User: The target is palmitoyl-protein thioesterase ABHD10, mitochondrial, and the binder is a nanobody. Both chains are numbered sequentially.
Target sequence: MLTSSYRDTPSFLESSGGDRIAYRHRRGDGPTILWLGGFLSDMNGSKIAAISSVAAARGWDFLCFDYFAHGETGGVFEEARVGRWRDNVLAVADSLTEGPVVAVGSSMGGHMLSLLIRERPGKVQAAGFIAPAADFATKLMLPSLSPEGQRQLETTGVYMMPGYERPVPLSQAFFDEATGHEVLNAPIAFDGPVRILHGMKDDIVPWQHGVRLLEAFSTPDAQIQLIKDGDHRLSRDQDLALLVQMVAELHGN
Starting nanobody, the first reference: EVQLVESGGGLVQAGDSLRLSCTASGRTLDVRSMAWFRQAPGKEREFVSVISLSSGSTDYADSVRGRFSISADSAKNTVYLQMNSLKPEDTAVYYCAVNKFIFGGLTREEGEYHHWGQGTQVTVSS

Structure prediction before any mutation:
Amino acid sequence: MLTSSYRDTPSFLESSGGDRIAYRHRRGDGPTILWLGGFLSDMNGSKIAAISSVAAARGWDFLCFDYFAHGETGGVFEEARVGRWRDNVLAVADSLTEGPVVAVGSSMGGHMLSLLIRERPGKVQAAGFIAPAADFATKLMLPSLSPEGQRQLETTGVYMMPGYERPVPLSQAFFDEATGHEVLNAPIAFDGPVRILHGMKDDIVPWQHGVRLLEAFSTPDAQIQLIKDGDHRLSRDQDLALLVQMVAELHGN
Amino acid sequence: EVQLVESGGGLVQAGDSLRLSCTASGRTLDVRSMAWFRQAPGKEREFVSVISLSSGSTDYADSVRGRFSISADSAKNTVYLQMNSLKPEDTAVYYCAVNKFIFGGLTREEGEYHHWGQGTQVTVSS
Repeated sequence: MLTSSYRDTPSFLESSGGDRIAYRHRRGDGPTILWLGGFLSDMNGSKIAAISSVAAARGWDFLCFDYFAHGETGGVFEEARVGRWRDNVLAVADSLTEGPVVAVGSSMGGHMLSLLIRERPGKVQAAGFIAPAADFATKLMLPSLSPEGQRQLETTGVYMMPGYERPVPLSQAFFDEATGHEVLNAPIAFDGPVRILHGMKDDIVPWQHGVRLLEAFSTPDAQIQLIKDGDHRLSRDQDLALLVQMVAELHGN
Repeated sequence: EVQLVESGGGLVQAGDSLRLSCTASGRTLDVRSMAWFRQAPGKEREFVSVISLSSGSTDYADSVRGRFSISADSAKNTVYLQMNSLKPEDTAVYYCAVNKFIFGGLTREEGEYHHWGQGTQVTVSS
């Protein structure tokens, strides 16, 4: 039985870039499990709740946070950039963790985890990925942009992406900036274990993109588990059980 | 490039059933979902139904819910629209369309669809 969502009043980190980053930190034994959330996520999801529950039961250190324009961090989404979200990750890792971490990234969080690995060699000792969306803006969204999306970018400079509760504004400036943060154009140097979970029924990120990320990592200690009937969320009880197994393996106890 | 061929249209009586099919060919590996839209004389084109080719999830316009059923044969890159209890109001040209956008879900917005068939006429007489 999974417990309810991880819920404490968030703490805040004042980053040097000016973002006031909301985070929750369950103190425990290291290495820290660092959660890297997805696009438009917050700290109240079922996957966070599942990891928080096992961390509490096992006494593990567990850290999660909200990116700029997400959750309790707040901010205006139109001002968000991939590099700004990367800077949020770096600020959290640099300021709130001691020693190497076990990092777990979901969807866009897989892109952020890959950036963390690149920008802080040695900081990540083991990497877990759920439905990872590496290079999501430049390799998934932009090349598949709808005719209406292309028209909007050309005429107004902003694509109002549907499919969420509210249309999501994605500007030409957002896409241009994202080109500087790609991780799939060269091998990703990493010596630790990599584990990827991906659903084959994923309507948001094709499972083949998870295989592409696996191929990019230089470490031979890398595996992907494809869940034939799994969706993008991987939040059924059996999916969450696989997630907890992965985290425990990567944590080492 | 994806090409779409609709078939199965025709003239039927109110209360009858009809099954439309649409086969995608060409570069189909990038197709995420397939939809049916329709355009009655003098009206704007409107959404009918959509299905995800990866998950099988579906959506329906309220006007057809319970009467129409969308399905897919992913091995044949074919989508079907089973139309039951047809009414004169269902008279329209029915268009098949594909959506390739990654990172988006199912959508009713016609502007989000990348490729369209030429359409097949369905006429329901009273």
The structures and the rankings here are all computed; no affinity has been measured. First, K100G and F103L together, both in CDR3. In the reference, K100 makes only slight contact with the target's S144, while F103 sits among the target's F39, A133, F136, M141, I204 and V205 and shares a backbone-to-backbone hydrogen bond with I204. Might the K100G/F103L variant be expected to bind the target more poorly?

Advisor: Yes, much poorer binding is expected, so the reference stays as it is. The model gives no trustworthy placement for the variant, so its new contacts can't be read. Leucine lacks the aromatic ring that fills this greasy pocket, which may be part of the problem, but the two replacements aren't separated.

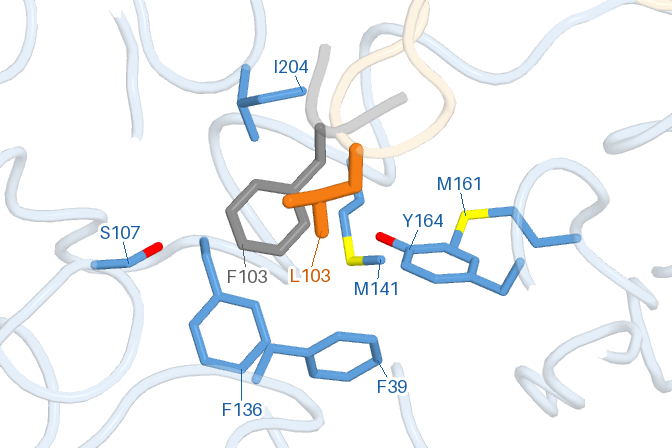
F103L, with the old side chain in gray, the new one in orange and target residues including F39, F136, M141 and I204 in blue. In every panel, a dashed line is a polar contact in that particular model; the discussion ignores those that don't recur across predictions.

User: Next, F101L with T107N, also in CDR3. F101 lies against the target's M141, S144, L145, Y159 and M161; T107 just grazes P162. Hypothetically, would this pair be predicted to make the binder worse at binding the target or better?

Advisor: Worse, by a plain margin, and the reference is kept. L101 holds on only to L145. N107 now rests against P162, and the binder's R32 gains a side-chain hydrogen bond to the backbone of D203. Leucine's smaller side chain covers less of the target, but the contacts don't settle which replacement is responsible.

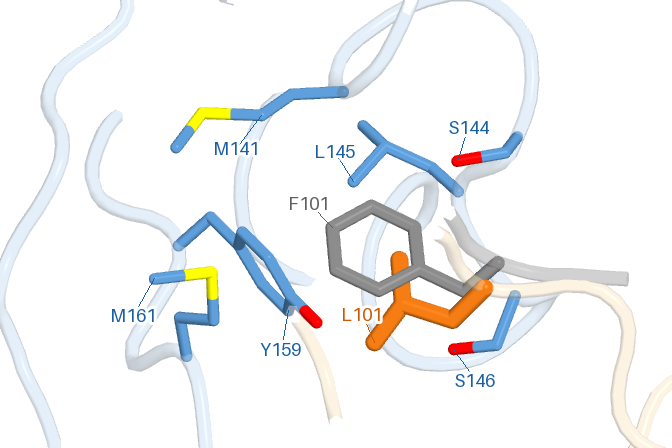
F101L beside the target's M141, S144, L145, Y159 and M161.

User: Now S54A, in CDR2. S54 touches the target's K201 and hydrogen-bonds to D203. Is the S54A variant predicted to be the better binder here?

Advisor: Yes, predicted better, and it becomes the new reference. A54 rests against D203 but can't make the serine's side-chain hydrogen bond. The contacts alone therefore don't explain the gain. One possible reason is that alanine has no hydroxyl to strip of water on binding.

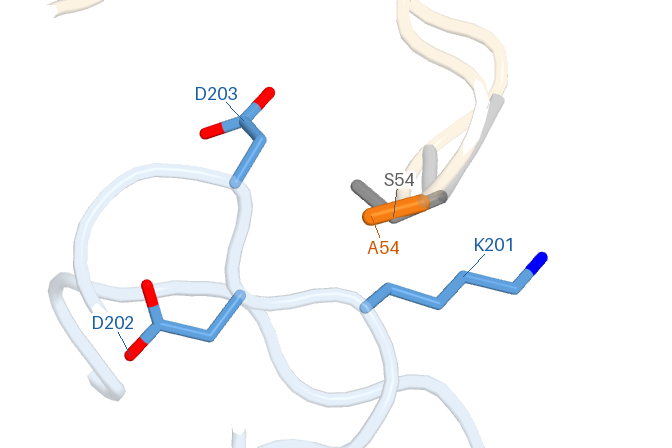
S54A beside the target's K201, D202 and D203.

User: With A54 in place, consider E109W in CDR3. E109 leans on the target's P162. Does E109W impair the predicted binding of this binder to the target?

Advisor: Yes, binding is predicted to be badly impaired, so the reference is unchanged. W109 finds no lasting contact with the target. Elsewhere, I102 gives up S144 for I204, F103 swaps F39 for L140, and S55 no longer rests on D203. The likely reason is bulk: tryptophan is much larger than glutamate and seems to find no room here.

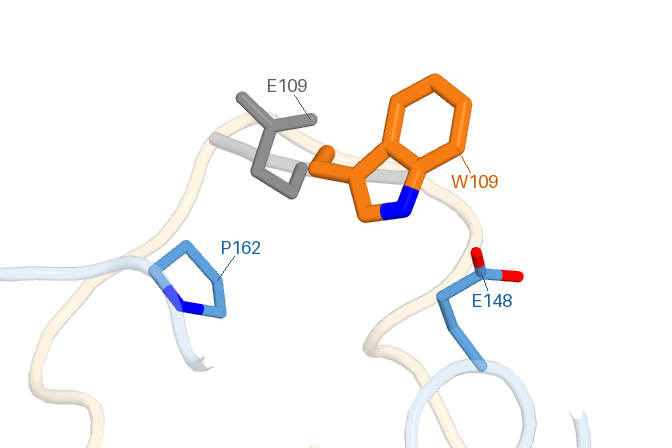
E109W beside the target's E148 and P162.

User: What about G105P, in the same loop? G105 has only a light contact with the target's I204. What happens to predicted affinity for the target when G105P is introduced into the binder?

Advisor: Predicted affinity holds roughly steady, and the reference isn't replaced. P105 reaches G163 and Y164, and F103 adds L140 while losing A133. Against that, I102 loses both its backbone hydrogen bond to S144 and its packing there. The gains and losses may simply offset each other.

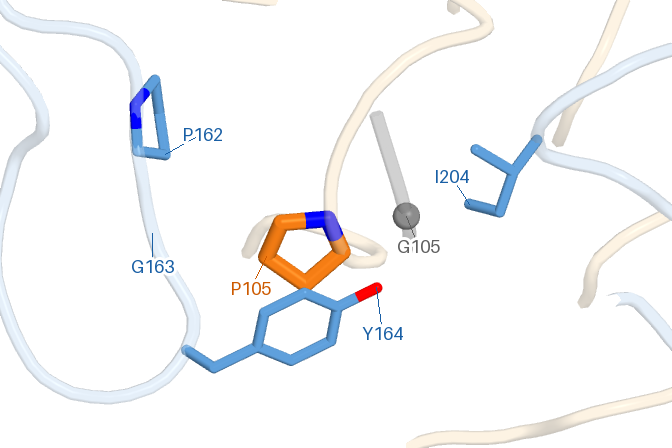
G105P beside the target's P162, G163, Y164 and I204.

User: Then I102R. I102, in CDR3, nestles against the target's L140, S144 and P206, and its backbone hydrogen-bonds to S144. Might the I102R variant be expected to bind the target more poorly?

Advisor: No; binding should be similar, and the reference stands. R102 keeps L140 and the backbone hydrogen bond to S144, and its side chain hydrogen-bonds to the backbone of D203. R32 forms a salt bridge with D203, and K100 gains a backbone hydrogen bond to S144. In exchange, S55 loses its hydrogen bond to D203, and F103 loses its backbone pairing with I204. New polar contacts probably make up for the lost ones.

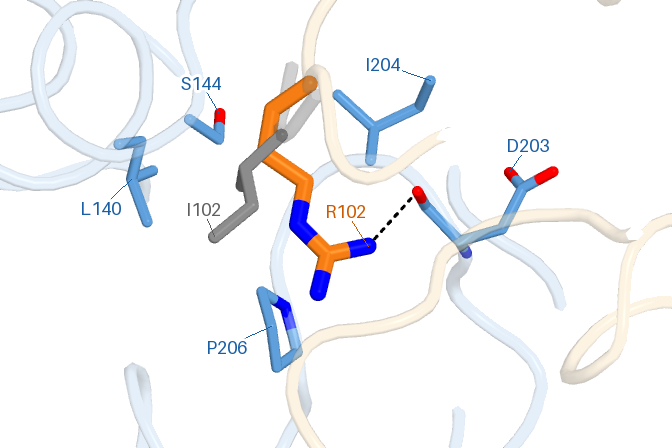
I102R beside the target's L140, S144, D203, I204 and P206.

User: E112Y next, still in CDR3. E112 hydrogen-bonds to the target's Y159 and lies against Y159 and P162. Hypothetically, would E112Y be predicted to make this binder worse at binding the target or better?

Advisor: Worse, and by a large margin; the reference is retained. The model can't place this variant reliably, so there are no new contacts to describe. Tyrosine is bulkier than glutamate and has no negative charge, and either difference could upset this spot.

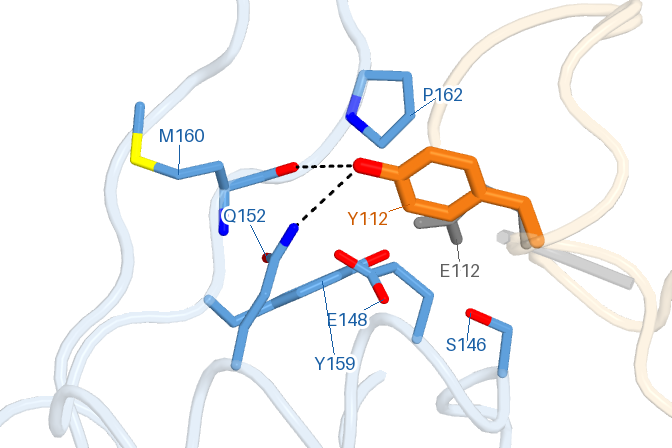
E112Y beside the target's S146, Y159 and P162.

User: Back to CDR2, with S52G and S55T together. S52 only brushes the target's D203, while S55 hydrogen-bonds to D203 and rests against it. Is the S52G/S55T variant predicted to be the better binder here?

Advisor: No, predicted far worse, so nothing is carried forward. G52 has no lasting contact, and T55 touches K201 and D203 only lightly, without the hydrogen bond. Threonine keeps a hydroxyl but adds a methyl group, which may be too much for a tight spot. The pair was modelled together, so the blame can't be divided.

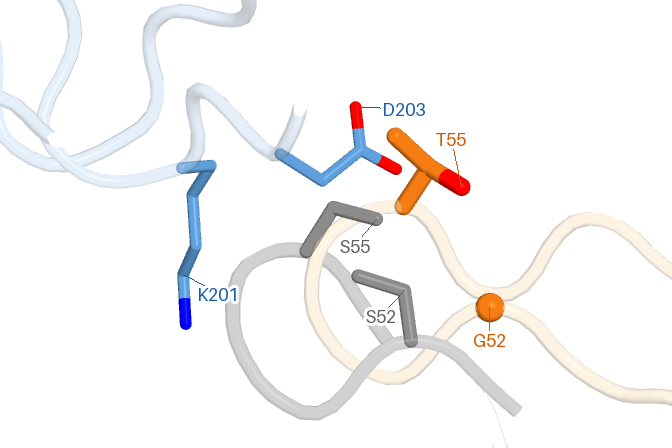
S55T and S52G beside the target's K201 and D203.

User: R32W with Y113L, then. R32, in CDR1, lies against the target's P206, and Y113, in CDR3, lightly touches S146 and P147. Does this pair impair the predicted binding of the binder to the target?

Advisor: Yes, binding is predicted to be severely impaired, and the reference stays put. W32 covers D203 and P206, and L113 keeps a faint touch on P147. Deeper in, F103 gains L140 but loses F39 and A133, and I102 pulls away from S144. Tryptophan lacks arginine's positive charge, which should suit the acidic D202 and D203 nearby, though Y113L may also contribute.

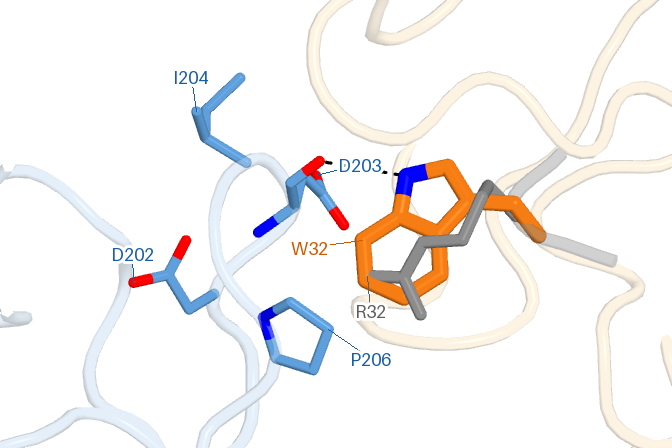
R32W beside the target's D202, D203, I204 and P206.

User: Suppose G105P returns, now with F101V. F101 still covers the target's M141, S144, L145, Y159 and M161, and G105 still barely meets I204. What happens to predicted affinity for the target when both are introduced into the binder?

Advisor: Predicted affinity rises by a plain margin, and both replacements enter the reference. V101 touches only S146, P105 sits against Y164, and F103 adds L140. E109 loses P162, and H114 loses its side-chain hydrogen bond to the backbone of S144. The contacts don't account for the gain. G105P alone came out level on this same background, so F101V or the combination probably matters, but F101V hasn't been modelled alone.

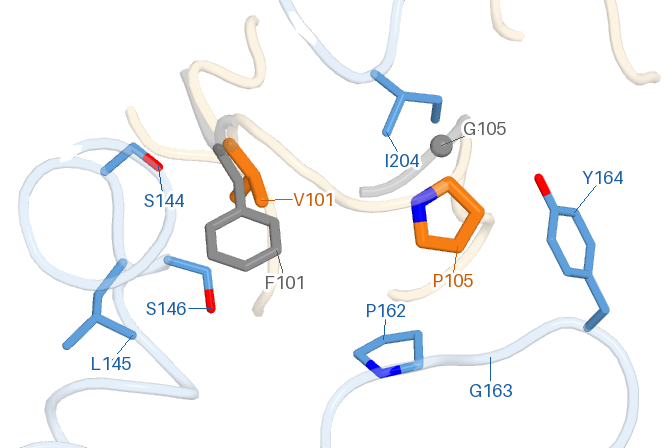
F101V and G105P beside target residues including S144, L145, S146 and Y164.

User: On that new reference, S52R and Y113W. S52 now hydrogen-bonds to the target's D203 and rests against it; Y113 lightly touches P147. Might the S52R/Y113W variant be expected to bind the target more poorly?

Advisor: No; it should bind better, by a plain margin, and it becomes the reference. R52 forms a salt bridge with D203, while W113 touches P147 as faintly as the tyrosine did. R32 gains a side-chain hydrogen bond to the backbone of D202, S55 a backbone hydrogen bond to D203, and A54 a contact with K201. V101 lets go of S146. Opposite charges at R52 and D203 offer a likely reason, though Y113W isn't ruled out.

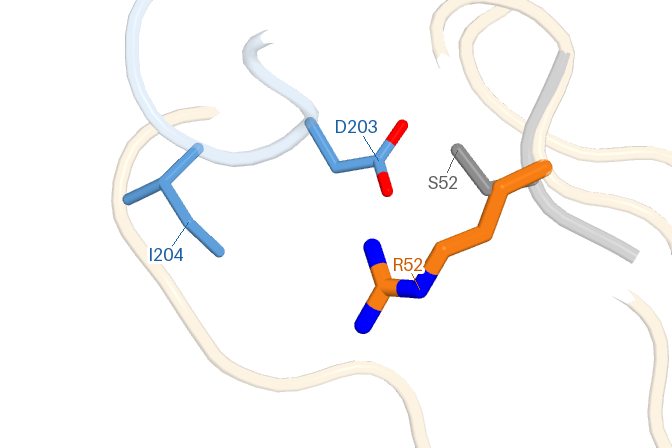
S52R beside the target's D203 and I204.

User: I102 comes up again, this time as I102F. It still contacts the target's L140, S144 and P206 and makes its backbone hydrogen bond to S144. Hypothetically, would I102F be predicted to make this binder worse at binding the target or better?

Advisor: Worse, by a large margin, so I102 stays in the reference. F102 keeps L140, P206 and the backbone hydrogen bond, but not the packing on S144. E109 loses P162, and H114 loses its hydrogen bond to the backbone of S144. V101 gains S146 and P105 gains P162, without rescuing the prediction. A rigid ring may fit poorly here, whereas the arginine tried earlier is long but flexible.

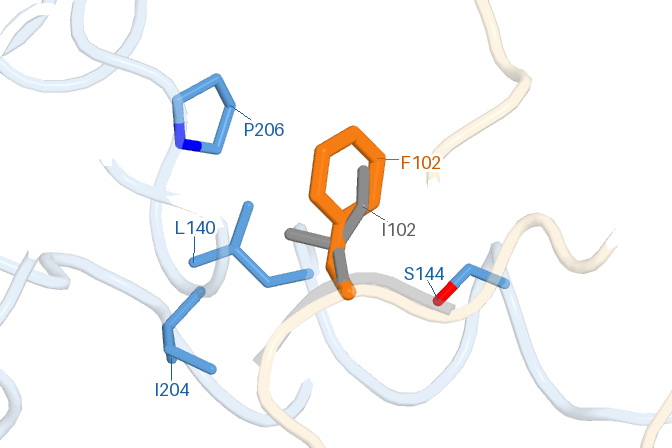
I102F beside the target's L140, S144, I204 and P206.

User: Could I102F fare differently alongside A54S? A54 touches the target's K201, and I102 has the contacts just described. Is the A54S/I102F variant predicted to be the better binder here?

Advisor: No, predicted far worse, and the reference is unaltered. S54 still touches K201, and F102 again keeps L140, P206 and the backbone hydrogen bond while losing S144 packing. V101 gains S146, but R32 loses its hydrogen bond to D202, S55 its backbone hydrogen bond to D203, and P105 its contact with M161. I102F alone already brings a large predicted loss, so it probably accounts for much of this one; what A54S adds is unclear.

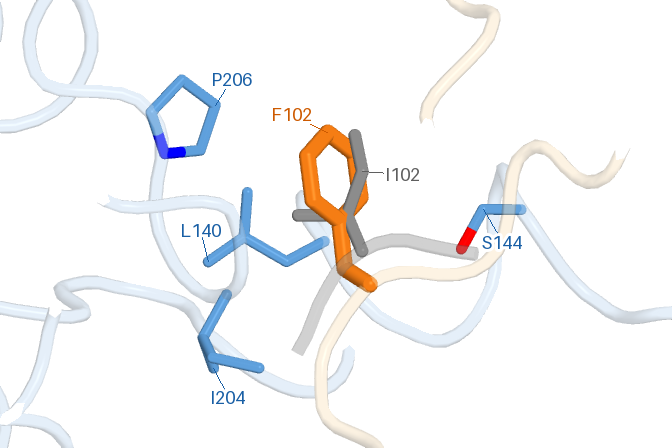
I102F, from the variant that also carries A54S, beside the target's L140, S144, I204 and P206.

User: Now R32Y by itself. R32's side chain hydrogen-bonds to the backbone of the target's D202 and D203. Does R32Y impair the predicted binding of this binder to the target?

Advisor: Yes, severe impairment is predicted, and R32 remains in the reference. Y32 moves onto P206 and makes neither hydrogen bond. R52 picks up one to the backbone of D203, and V101 touches S146, but S55 loses its backbone hydrogen bond to D203, P105 loses G163 and T107 loses P162. The likely reason is the missing positive charge beside two aspartates.

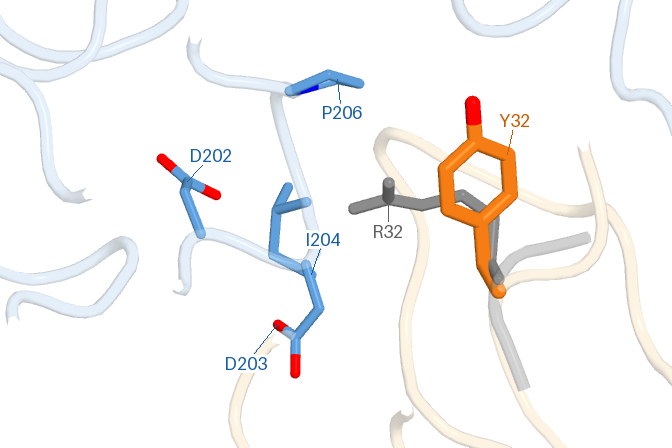
R32Y beside the target's D202, D203, I204 and P206.

User: And A54V? A54 rests on the target's K201. What happens to predicted affinity for the target when A54V is introduced into the binder?

Advisor: Predicted affinity holds about steady, so A54 is kept. V54 still touches K201, while R32 loses its hydrogen bond to the backbone of D202. Valine is only modestly larger than alanine and equally nonpolar, which may be why so little changes.

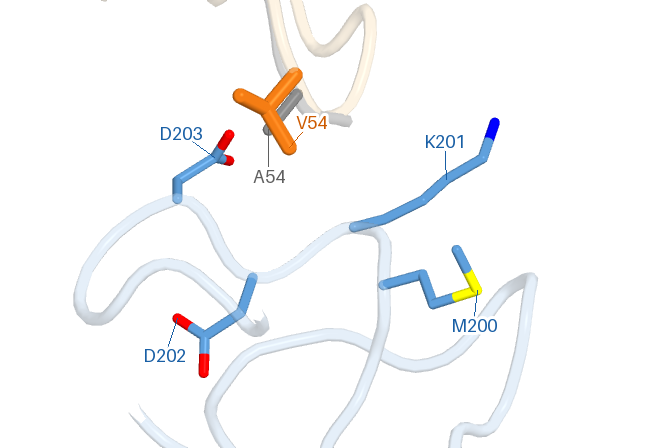
A54V beside the target's M200, K201, D202 and D203.

User: G111A, in CDR3: G111 pairs backbone to backbone with the target's E148. Might the G111A variant be expected to bind the target more poorly?

Advisor: No; binding should be similar, and the reference carries on with G111. A111 keeps the backbone hydrogen bond and adds a contact with E148. The small methyl group seems to be tolerated without bringing a clear benefit.

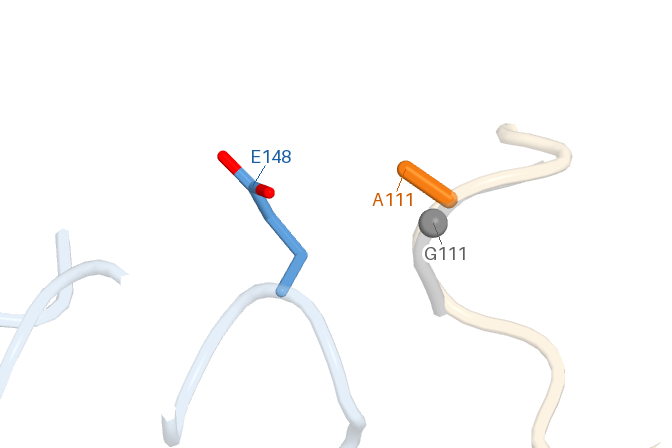
G111A beside the target's E148.

User: Finally for this site, R32F with S55D. R32 has its hydrogen bonds to the backbone of the target's D202 and D203, and S55 hydrogen-bonds to D203 through both backbone and side chain. Hypothetically, would the pair be predicted to make this binder worse at binding the target or better?

Advisor: Worse, by a large margin; neither replacement is adopted. The model offers no dependable placement, so new contacts can't be given. Phenylalanine removes a positive charge and aspartate adds a negative one, a poor match for an acidic patch, but the two effects aren't separated.

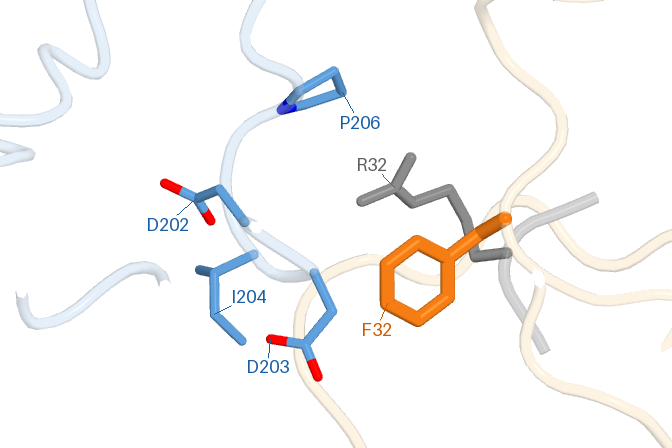
R32F beside the target's D202, D203, I204 and P206.

User: Which design is the overall best, then?

Advisor: The one carrying S52R, S54A, F101V, G105P and Y113W. It is predicted to bind far better than the starting nanobody, with a confidently modelled interface.
Final nanobody: EVQLVESGGGLVQAGDSLRLSCTASGRTLDVRSMAWFRQAPGKEREFVSVIRLASGSTDYADSVRGRFSISADSAKNTVYLQMNSLKPEDTAVYYCAVNKVIFGPLTREEGEWHHWGQGTQVTVSS

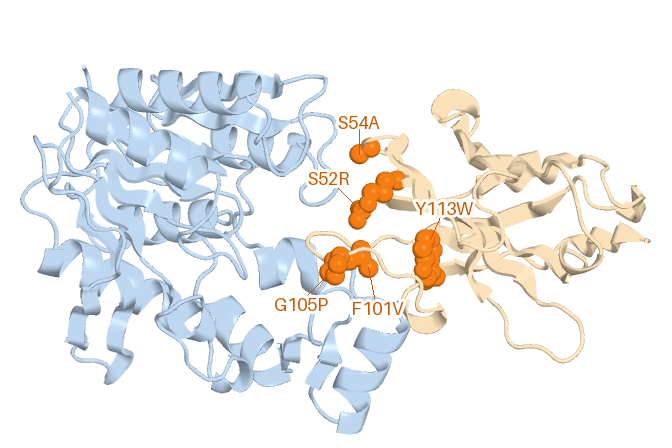
The whole final complex, with the target in pale blue, the binder in pale orange and the side chains changed by S52R, S54A, F101V, G105P and Y113W as orange spheres.

User: What does this target want from a binder?

Advisor: The predictions favor positive charge facing the target's D202 and D203. Keep arginine at 32: tyrosine alone brings a large predicted loss, and tryptophan and phenylalanine do no better in pairs. Arginine at 52 is favored too, though it arrived with Y113W. Keep serine at 55, since threonine and aspartate both appear in much weaker variants, each with a second replacement. At 54, small and nonpolar works: alanine is favored over the original serine, and valine is about equal.

In CDR3, F103 fills the greasy pocket around the target's F39, F136 and M141, and an aromatic ring looks worth keeping, although leucine was modelled only alongside K100G. I102 suits its place by L140, S144 and P206; arginine was tolerated on an earlier reference, but avoid phenylalanine. Keep glutamate at 109 and 112, near P162 and Y159, rather than large aromatics. Valine at 101 with proline at 105 is favored as a pair, while proline alone is neutral. At 111, glycine or alanine preserves the backbone pairing with E148.